# Shaping an antibody against a Pseudomonas LysR-type domain

An asparagine on a target helix sits where several hydrogen bonds from the antibody's light chain converge, with a pair of arginines a little further along. It belongs to a helix-turn-helix LysR-type domain-containing protein from an unclassified Pseudomonas. All structures and binding effects here are computed predictions, not laboratory measurements.

Target sequence: MKTESIKAVSEEEIRLDTNIFSEIDLNLMVTFLVIYEELNVSRTADKLGVTQPAVSNALVRLRAHFNDVLFERTRGGVKPTPRAEVLCNELKPAMNSIQLVLNRDRFIAHQRSEEAT

Starting antibody Fv: VH: DVQLQESGPSLVKPSQTLSLTCSVTGDSIRFGLWSWIRKFPGNRLEYMGYVITDEEIGYNPSLKSRISITRDTSKNQYYLDLNSVTTEDTATYYCANLLRGYWGQGTLVTVSA VL: DIVLTQSPATLSVTPGNSVSLSCRASQSVSNQLHWYQQKSHESPRLLIKAAFFRMSGIPSRFSGSGSGTDFTLSINSVETEDFGMYFCQQDLEFPYTFGGGTKLEIK

Folding the sequences together gives this model.
Amino acid sequence: MKTESIKAVSEEEIRLDTNIFSEIDLNLMVTFLVIYEELNVSRTADKLGVTQPAVSNALVRLRAHFNDVLFERTRGGVKPTPRAEVLCNELKPAMNSIQLVLNRDRFIAHQRSEEAT
Amino acid sequence: DVQLQESGPSLVKPSQTLSLTCSVTGDSIRFGLWSWIRKFPGNRLEYMGYVITDEEIGYNPSLKSRISITRDTSKNQYYLDLNSVTTEDTATYYCANLLRGYWGQGTLVTVSA
Amino acid sequence: DIVLTQSPATLSVTPGNSVSLSCRASQSVSNQLHWYQQKSHESPRLLIKAAFFRMSGIPSRFSGSGSGTDFTLSINSVETEDFGMYFCQQDLEFPYTFGGGTKLEIK
């Protein structure tokens, strides 16, 4: 790998395309991951503190955005499509990184308080 | 630029089927949530239904089995059929993608004997 | 169905004054409440998405607030181009619903 290529990448700041983020509520990514974990609309609603119709509609919006059914009905709940499995693998690390950033500030503040004592 | 354009008859007789076409340019209807909405005299808006894919279509229960929404991705068009119309179906009909904020210009359909 | 009640039905204002338009939901819609403007002979235009987020190209005199069941659209220093109908809309639960509208008119 050329040193010049590495320098060019590190000198170019990452720029967000705000149009992409304005088109979808990022909290839908949380809802997607909870549906994937629970494989059940009712348990997802309970965990998120919302109604089952709201979870069903969130899934409609996810389907519209990703152009896939994402979760197919089963006797006891839902099962992911191959596309949903890929999405989960891609989204989980990204959402975990966001969660770590949010918790890092809280952890740092807590650490300073303990050290002062 | 994305544009949505409604087309179809402006006058329909009671008991007939109201059929409208939404032509979309500047974006593909393969992706997104594509809707029909109507505005009655007196400014009341009603969300009629949507199509996402051939397998994901939703209808307002208030319209029961009278409504059908379909699409033709090769023409980049989607359609509304509303059966057994009455004078209470007189309204301005819009095609729209609410998630993206796109609306057609609307077409007034009058149901009259 | 979630009912959205807008008040007042009509609001007469002199240009330059500020106004607030109310939308109340029959049950919580979280922040999934959107504001539209519709002028005579035009299609609705999305102003505010998700209670707060002003769409690109919308003047900064428009702002949204609220969550749950009570929402407000504020217009600071109304201009003559702002007169028309304003609708709130929820998309938390299907079927999606609209408020009855507020007509903003010149004094």
């Amino acid at each position: 790998m050329k040193t010049e290529s590495i320098k060019a990448v590190s000198e170019e700041e990452i720029r967000l395309d705000t149009n992409i983020f304005s088109e979808i509520d990022l909290n839908l990514m949380v809802t997607f991951l909870v549906i994937y974990e629970e494989l059940n609309v009712s348990r997802t609603a309970d965990k998120l503190g919302v109604t089952q119709p709201a979870v069903s509609n969130a899934l409609v919006r996810l389907r519209a955005h990703f152009n896939d059914v994402l979760f197919e009905r089963t006797r006891g709940g839902v099962k992911p499509t191959p596309r949903a499995e890929v999405l989960c693998n891609e989204l989980k690390p990204a959402m975990n990184s966001i969660q770590l950033v949010l918790n890092r500030d809280r952890f740092i503040a807590h650490q300073r308080s303990e050290e002062a004592t | 630029d994305v544009q949505l354009q409604e087309s179809g008859p402006s006058l329909v007789k009671p008991s007939q089927t109201l059929s409208l076409t939404c032509s979309v340019t500047g974006d593909s209807i393969r992706f997104g949530l594509w809707s029909w909405i109507r505005k009655f005299p007196g400014n009341r808006l009603e969300y009629m239904g949507y199509v996402i894919t051939d397998e994901e279509i939703g209808y307002n229960p208030s319209l029961k089995s009278r409504i059908s929404i379909t699409r033709d991705t090769s023409k980049n068009q989607y359609y509304l059929d509303l059966n057994s119309v009455t004078t209470e179906d007189t309204a301005t009909y819009y095609c729209a993608n609410l998630l993206r904020g796109y609306w057609g210009q609307g077409t007034l359909v009058t149901v009259s004997a | 169905d979630i009912v959205l009640t807008q008040s007042p039905a009509t609001l007469s204002v002199t240009p330059g004054n500020s106004v607030s338009l109310s939308c109340r939901a029959s049950q919580s819609v979280s922040n999934q409440l959107h504001w539209y403007q519709q002028k005579s002979h035009e299609s609705p235009r999305l102003l505010i998405k998700a209670a707060f987020f002003r769409m690109s190209g919308i003047p900064s005199r428009f702002s949204g607030s609220g969550s749950g069941t009570d929402f407000t659209l504020s217009i600071n220093s109304v201009e003559t181009e702002d007169f028309g109908m304003y609708f709130c809309q929820q998309d938390l639960e299907f079927p999606y619903t609209f408020g009855g509208g507020t007509k903003l008119e010149i004094k």

Numbering runs sequentially along each chain. That asparagine is target N57, which meets light-chain D91, L92 and Y96. The arginines, target R61 and R63, form salt bridges with light-chain D91 and heavy-chain E56, respectively. Each candidate is built from, and compared with, the best design so far, called the template.

## 1. What do heavy-chain L99M and light-chain F94Q do?

The candidate is predicted to bind better and becomes the template. In CDR-H3, M99 rests against target R61, which leucine only grazed, perhaps because flexible methionine can follow the arginine's long stem. Q94, like the phenylalanine before it, only brushes target N57. The pair shares the credit.

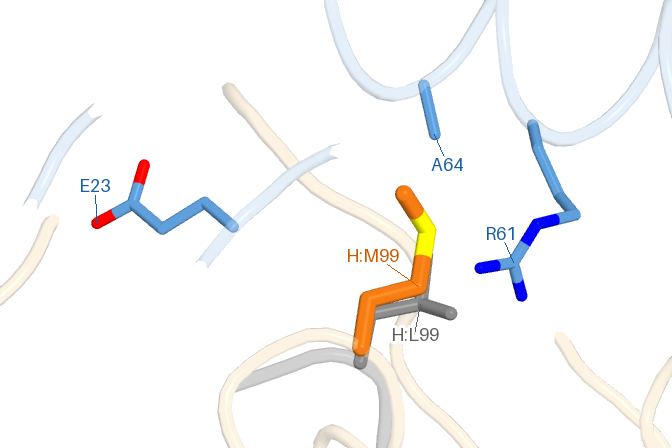
Heavy-chain L99M near target E23, R61 and A64, with the old side chain gray, the new one orange and target residues blue. The close-ups each come from a single predicted structure, whose polar contacts are dashed; the text follows the consensus of the predictions, so the two can differ.

## 2. How do heavy-chain Y50F and light-chain L92F and Y96T fare?

Computed binding goes down sharply, and no reliable pose emerges. In the template, Y50 lies against target V60, L92 against target A54, and Y96 both touches and hydrogen-bonds to target N57. Threonine probably cannot match that tyrosine's reach, though any of the replacements could contribute.

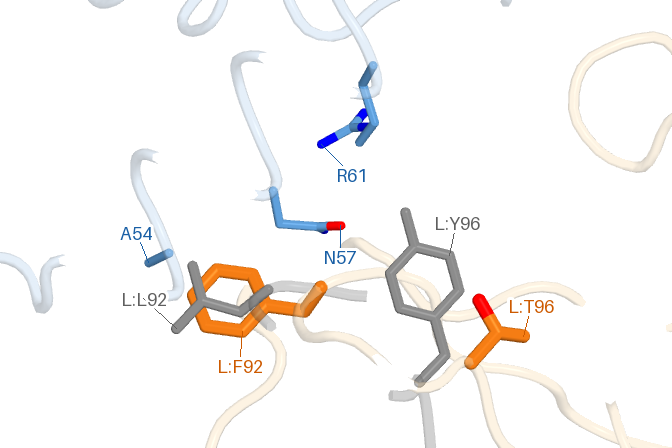
Light-chain L92F and Y96T beside target A54, N57 and R61.

## 3. What follows from heavy-chain G32Y with light-chain Y96D?

This pair is predicted to bind far more weakly, leaving the complex uncertain. G32, in CDR-H1, makes a backbone-to-backbone hydrogen bond with target A64, an approach that may leave no room for a ring. Aspartate at 96 also removes the aromatic surface against target N57.

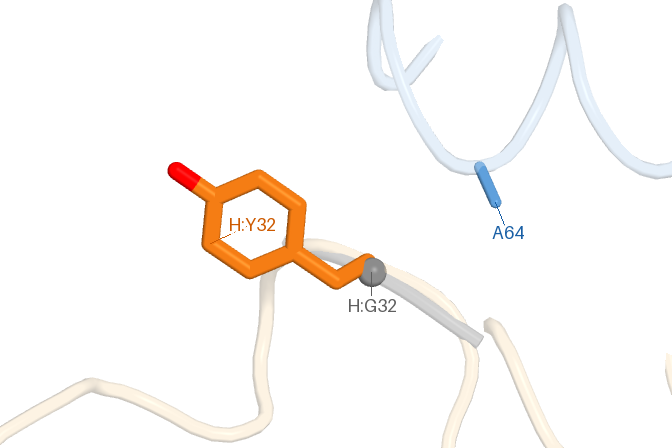
Heavy-chain G32Y next to target A64.

## 4. What about heavy-chain L33I and light-chain D91H?

They are expected to reduce affinity greatly, and the antibody cannot be placed with confidence. L33 only skims target V60 and A64, whereas D91, in CDR-L3, pairs with target R61. Losing that negative charge is the likelier cause.

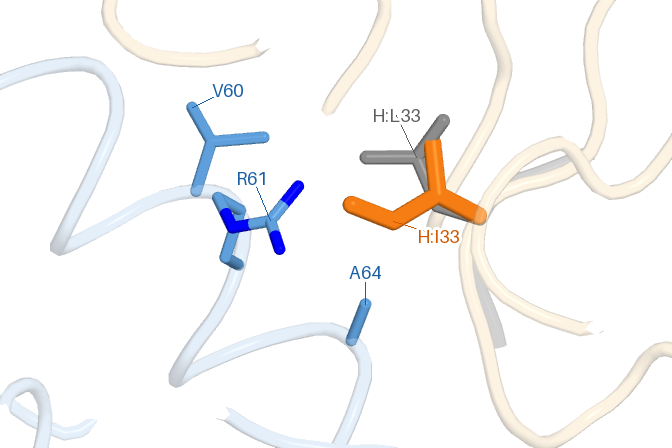
Heavy-chain L33I, laid onto the template's pose, with target V60, R61 and A64.

## 5. Where do heavy-chain L33T and light-chain D91A and E93I lead?

The candidate is predicted to bind much worse and has no dependable pose. Alanine cannot replace D91's salt bridge. E93 hydrogen-bonds to target T51 while lying over P53 and A54, and isoleucine's side chain cannot make that bond. Both losses plausibly matter.

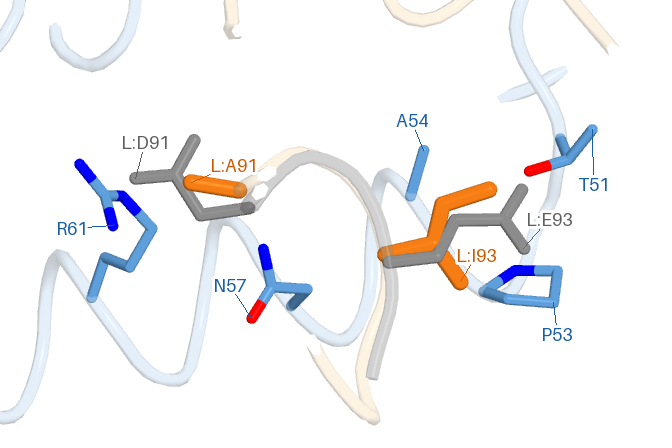
Light-chain E93I and D91A, laid onto the template's pose, with target T51, P53, A54, N57 and R61.

## 6. What happens with light-chain Q32E, D91Y and Q94D?

Computed binding falls steeply, and the pose is unresolved. Q32 and Q94 sit at the fringes of target R61 and N57, respectively. Acids there do not rescue a candidate lacking D91, which suggests that the charge's placement matters.

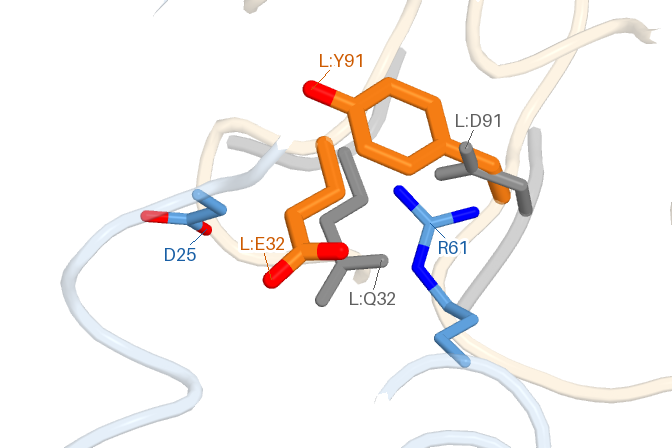
Light-chain D91Y and Q32E, laid onto the template's pose, near target D25 and R61.

## 7. How does heavy-chain F31Y combine with light-chain Q32E and L92Y?

The combination is predicted to impair binding. E32 gains a salt bridge to target R61 but comes close to target D25, where repulsion may offset it. Y31 keeps phenylalanine's contact with target N67. Y92 retains leucine's contacts and reaches target V50, while neighboring E93 loses touch with target A54.

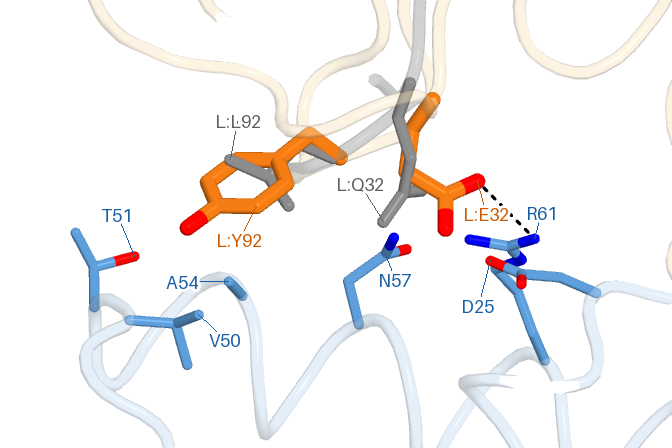
Light-chain L92Y and Q32E among target D25, V50, T51, A54, N57 and R61.

## 8. What comes of heavy-chain G32N and light-chain K49E and D91W?

The candidate is predicted to bind far worse, with no trustworthy pose. Framework residue K49 donates a hydrogen bond to the backbone of target S22, which glutamate cannot do. The glycine beside target A64 and the acid facing target R61 go too, so blame cannot be apportioned.

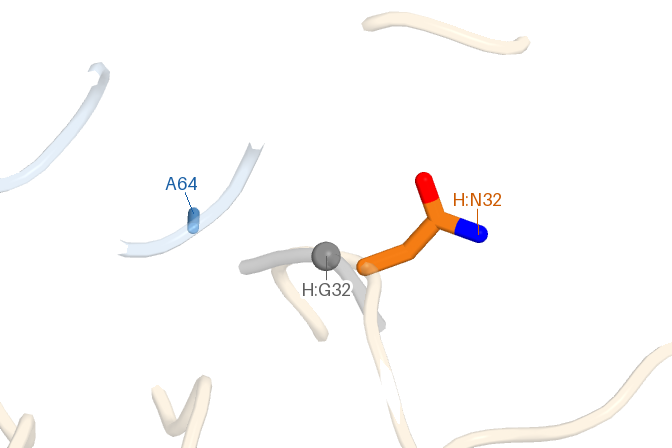
Heavy-chain G32N, laid onto the template's pose, beside target A64.

## 9. What do heavy-chain F31L, I52L and M99L do with light-chain Q94F?

This set, which includes undoing the first candidate, is expected to reduce affinity. L31 adds target D68 to its N67 contact, L52 trades target V60 for R63, and L99 still meets target R61. Light-chain K49 now rests against target S22, but heavy-chain G32 loses its bond to target A64 and heavy-chain R100 its packing against target E23. A small shift in seating may explain the cost.

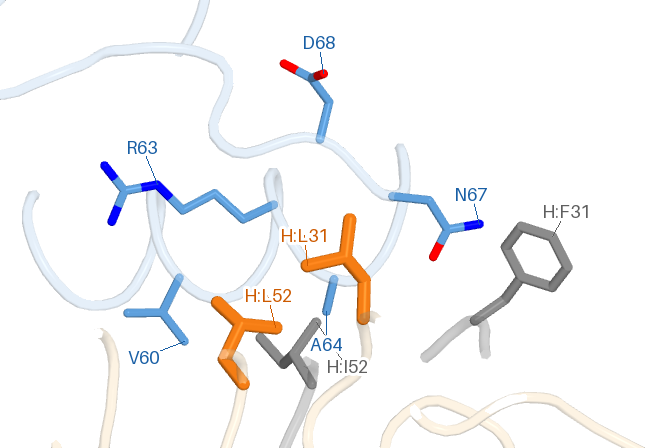
Heavy-chain I52L and F31L with target V60, R63, A64, N67 and D68.

## 10. How do heavy-chain G32F and E56Y play out?

Computed binding drops heavily, and no convincing complex forms. Phenylalanine may crowd the backbone approach to target A64, while tyrosine removes the CDR-H2 charge that pairs with target R63.

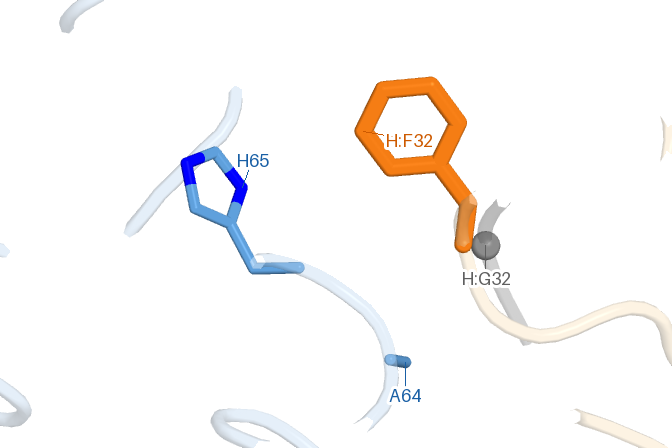
Heavy-chain G32F near target A64 and H65.

## 11. What is the effect of heavy-chain T53R and light-chain N31D?

They are predicted to impair binding severely, leaving the pose in doubt. T53 only grazes target N67, and N31 target D25, so lost contacts explain little. Arginine may be too bulky here, and the new aspartate may repel D25.

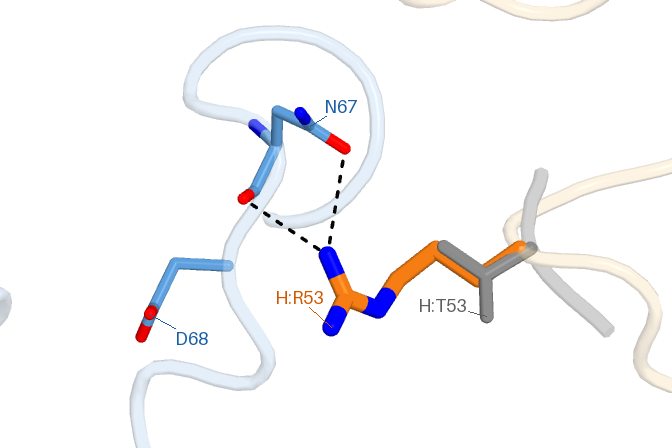
Heavy-chain T53R beside target N67 and D68.

## 12. What do light-chain D91P, E93D and Y96R bring?

The candidate is predicted to bind much more weakly and finds no credible pose. Proline removes the charge at 91 and constrains the loop, while aspartate shortens the reach toward target T51. Arginine replaces the ring on target N57 and could repel nearby R61.

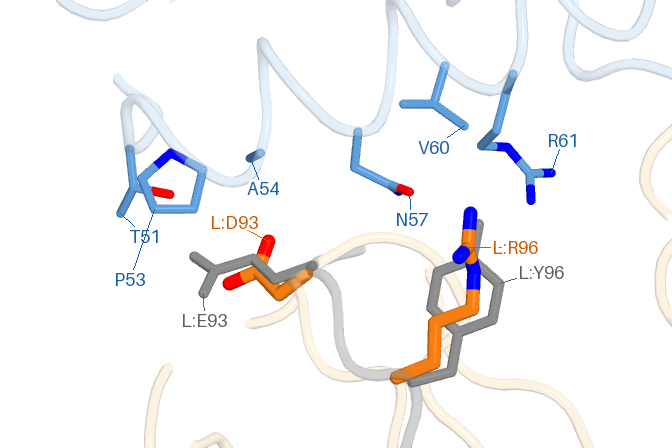
Light-chain E93D and Y96R, laid onto the template's pose, with target T51, P53, A54, N57, V60 and R61.

## 13. How do heavy-chain F31I, T53V and D54N perform?

Computed binding goes up, making this the new template. I31 preserves the contact with target N67. Valine, shaped like threonine but nonpolar, settles against target R63, N67 and D68. N54 meets target V69, where aspartate had no steady partner. Shedding a negative charge near target D68 may help, though no replacement is tested alone.

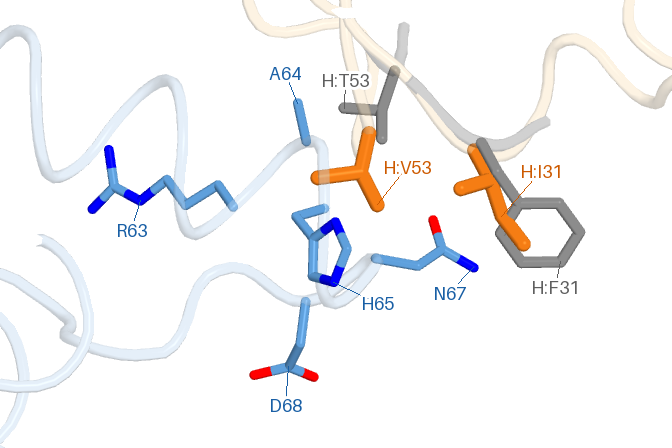
Heavy-chain F31I and T53V with target R63, A64, H65, N67 and D68.

## 14. What about heavy-chain G32Y and Y50E with light-chain Q94P?

These are expected to reduce affinity drastically, and the pose becomes unreliable. Tyrosine again replaces the glycine beside target A64. Glutamate is a poor chemical match for target V60, where Y50 rests, and proline may distort CDR-L3 near target N57.

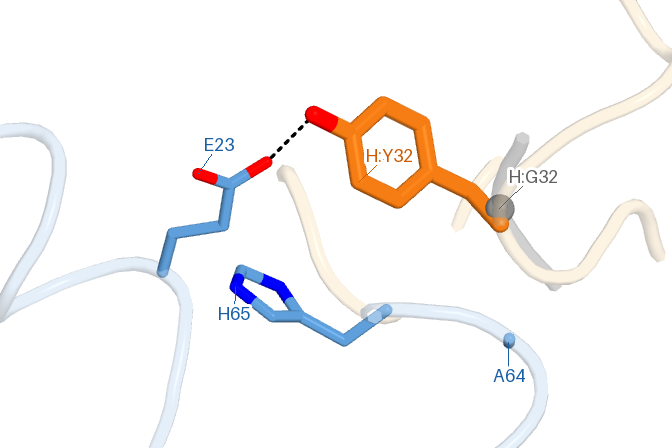
Heavy-chain G32Y with target E23, A64 and H65.

## 15. What results from heavy-chain R30S and light-chain Q32D and D91I?

The candidate is predicted to bind far worse. I91 keeps the backbone hydrogen bond to target N57 but loses the salt bridge to target R61. D32 pairs with R61 instead, yet sits near the like charge of target D25, apparently a poor exchange. Position 30 only brushes target N67 either way.

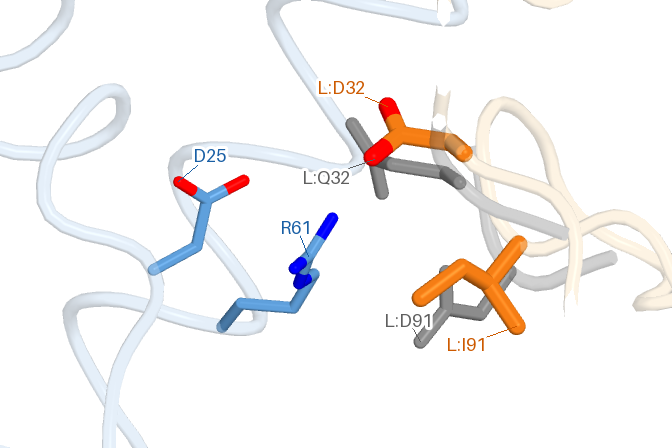
Light-chain D91I and Q32D near target D25 and R61.

## 16. How does heavy-chain L33M fare with light-chain L92A and Y96F?

Computed binding goes down. Without its hydroxyl, F96 loses the hydrogen bond to target N57 and scarcely touches it. A92 keeps its backbone bond to N57 but leaves target A54. New contacts from M33 to target R61 and from light-chain Q94 to N57 apparently fail to compensate.

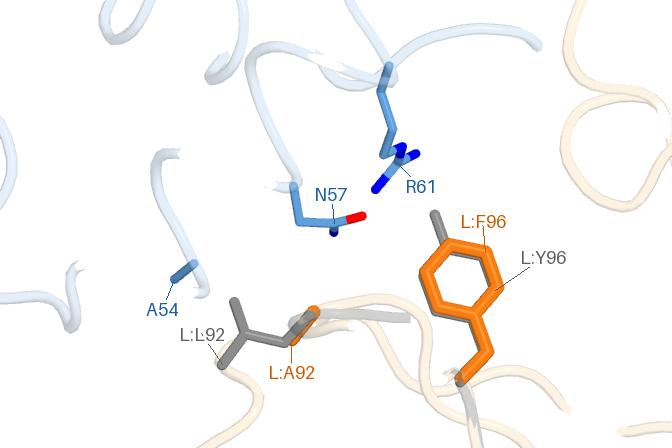
Light-chain L92A and Y96F beside target A54, N57 and R61.

## 17. What do heavy-chain I29V, R100K and G101N do with light-chain L92N?

The candidate is predicted to bind more tightly and takes over as the template. K100 keeps the salt bridge to target E23 without arginine's packing. N92 keeps the backbone bond to target N57 while releasing A54, suggesting that this contact is dispensable. Positions 29 and 101 have no steady target partner before or after, so the contacts do not explain the gain.

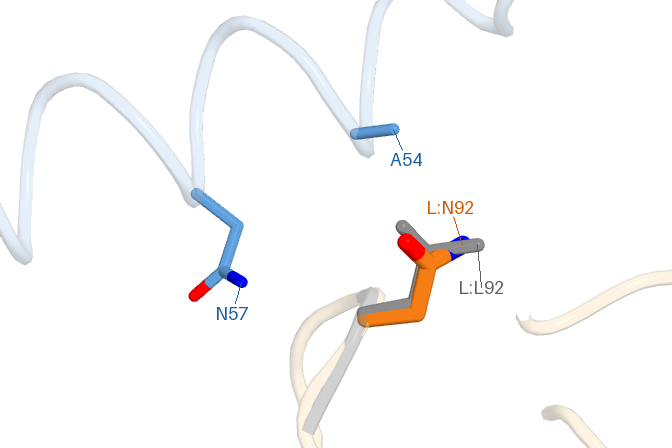
Light-chain L92N with target A54 and N57.

## 18. Where do heavy-chain L33F and M99I take the design?

The pair is predicted to bind worse. F33 presses against target V60 and A64, which leucine only skimmed, and heavy-chain E56 adds packing against target R63. I99 still meets target R61, as methionine did. The contacts offer no clear reason for the decline.

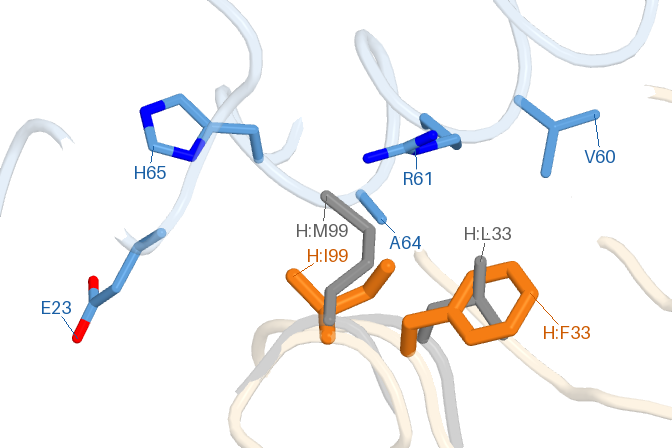
Heavy-chain M99I and L33F among target E23, V60, R61, A64 and H65.

## What the target wants

Candidate 17 is the best overall, with a confidently modelled interface, and is predicted to bind far better than the start. It carries heavy-chain I29V, F31I, T53V, D54N, L99M, R100K and G101N, plus light-chain L92N and F94Q.

Final sequence: VH: DVQLQESGPSLVKPSQTLSLTCSVTGDSVRIGLWSWIRKFPGNRLEYMGYVIVNEEIGYNPSLKSRISITRDTSKNQYYLDLNSVTTEDTATYYCANLMKNYWGQGTLVTVSA VL: DIVLTQSPATLSVTPGNSVSLSCRASQSVSNQLHWYQQKSHESPRLLIKAAFFRMSGIPSRFSGSGSGTDFTLSINSVETEDFGMYFCQQDNEQPYTFGGGTKLEIK

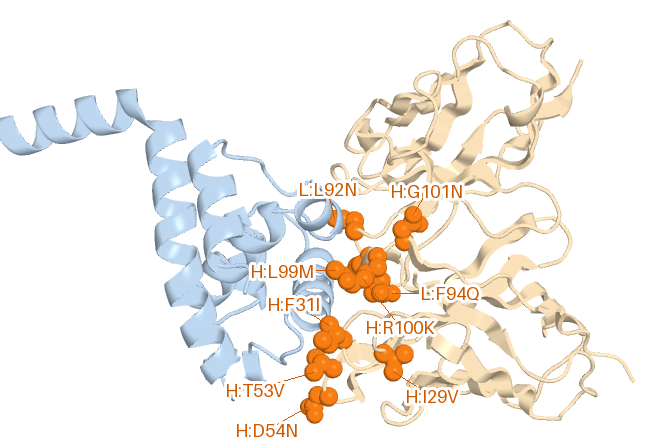
The final complex, with the target pale blue, the binder pale orange and side chains that differ from the start as orange spheres.

On the light chain, the predictions favor aspartate at 91 facing target R61, and tyrosine at 96, which in the final design hydrogen-bonds to both target N57 and R61. Position 92 bonds to N57 through its backbone and need not be hydrophobic. E93 and K49 supply hydrogen bonds to target T51 and S22.

On the heavy chain, they favor glycine at 32 against target A64, with Y50 and I52 covering target V60 and methionine at 99 along R61. An acid at 56 complements target R63, and a positive charge at 100 complements target E23. Compact, uncharged residues at 31, 53 and 54 suit the target loop from N67 to V69.

Since replacements always come in groups, individual preferences remain inferences. Still, the predictions consistently disfavor candidates that replace heavy-chain G32, light-chain D91 or light-chain Y96, or that put an acid at light-chain 31 or 32, near target D25.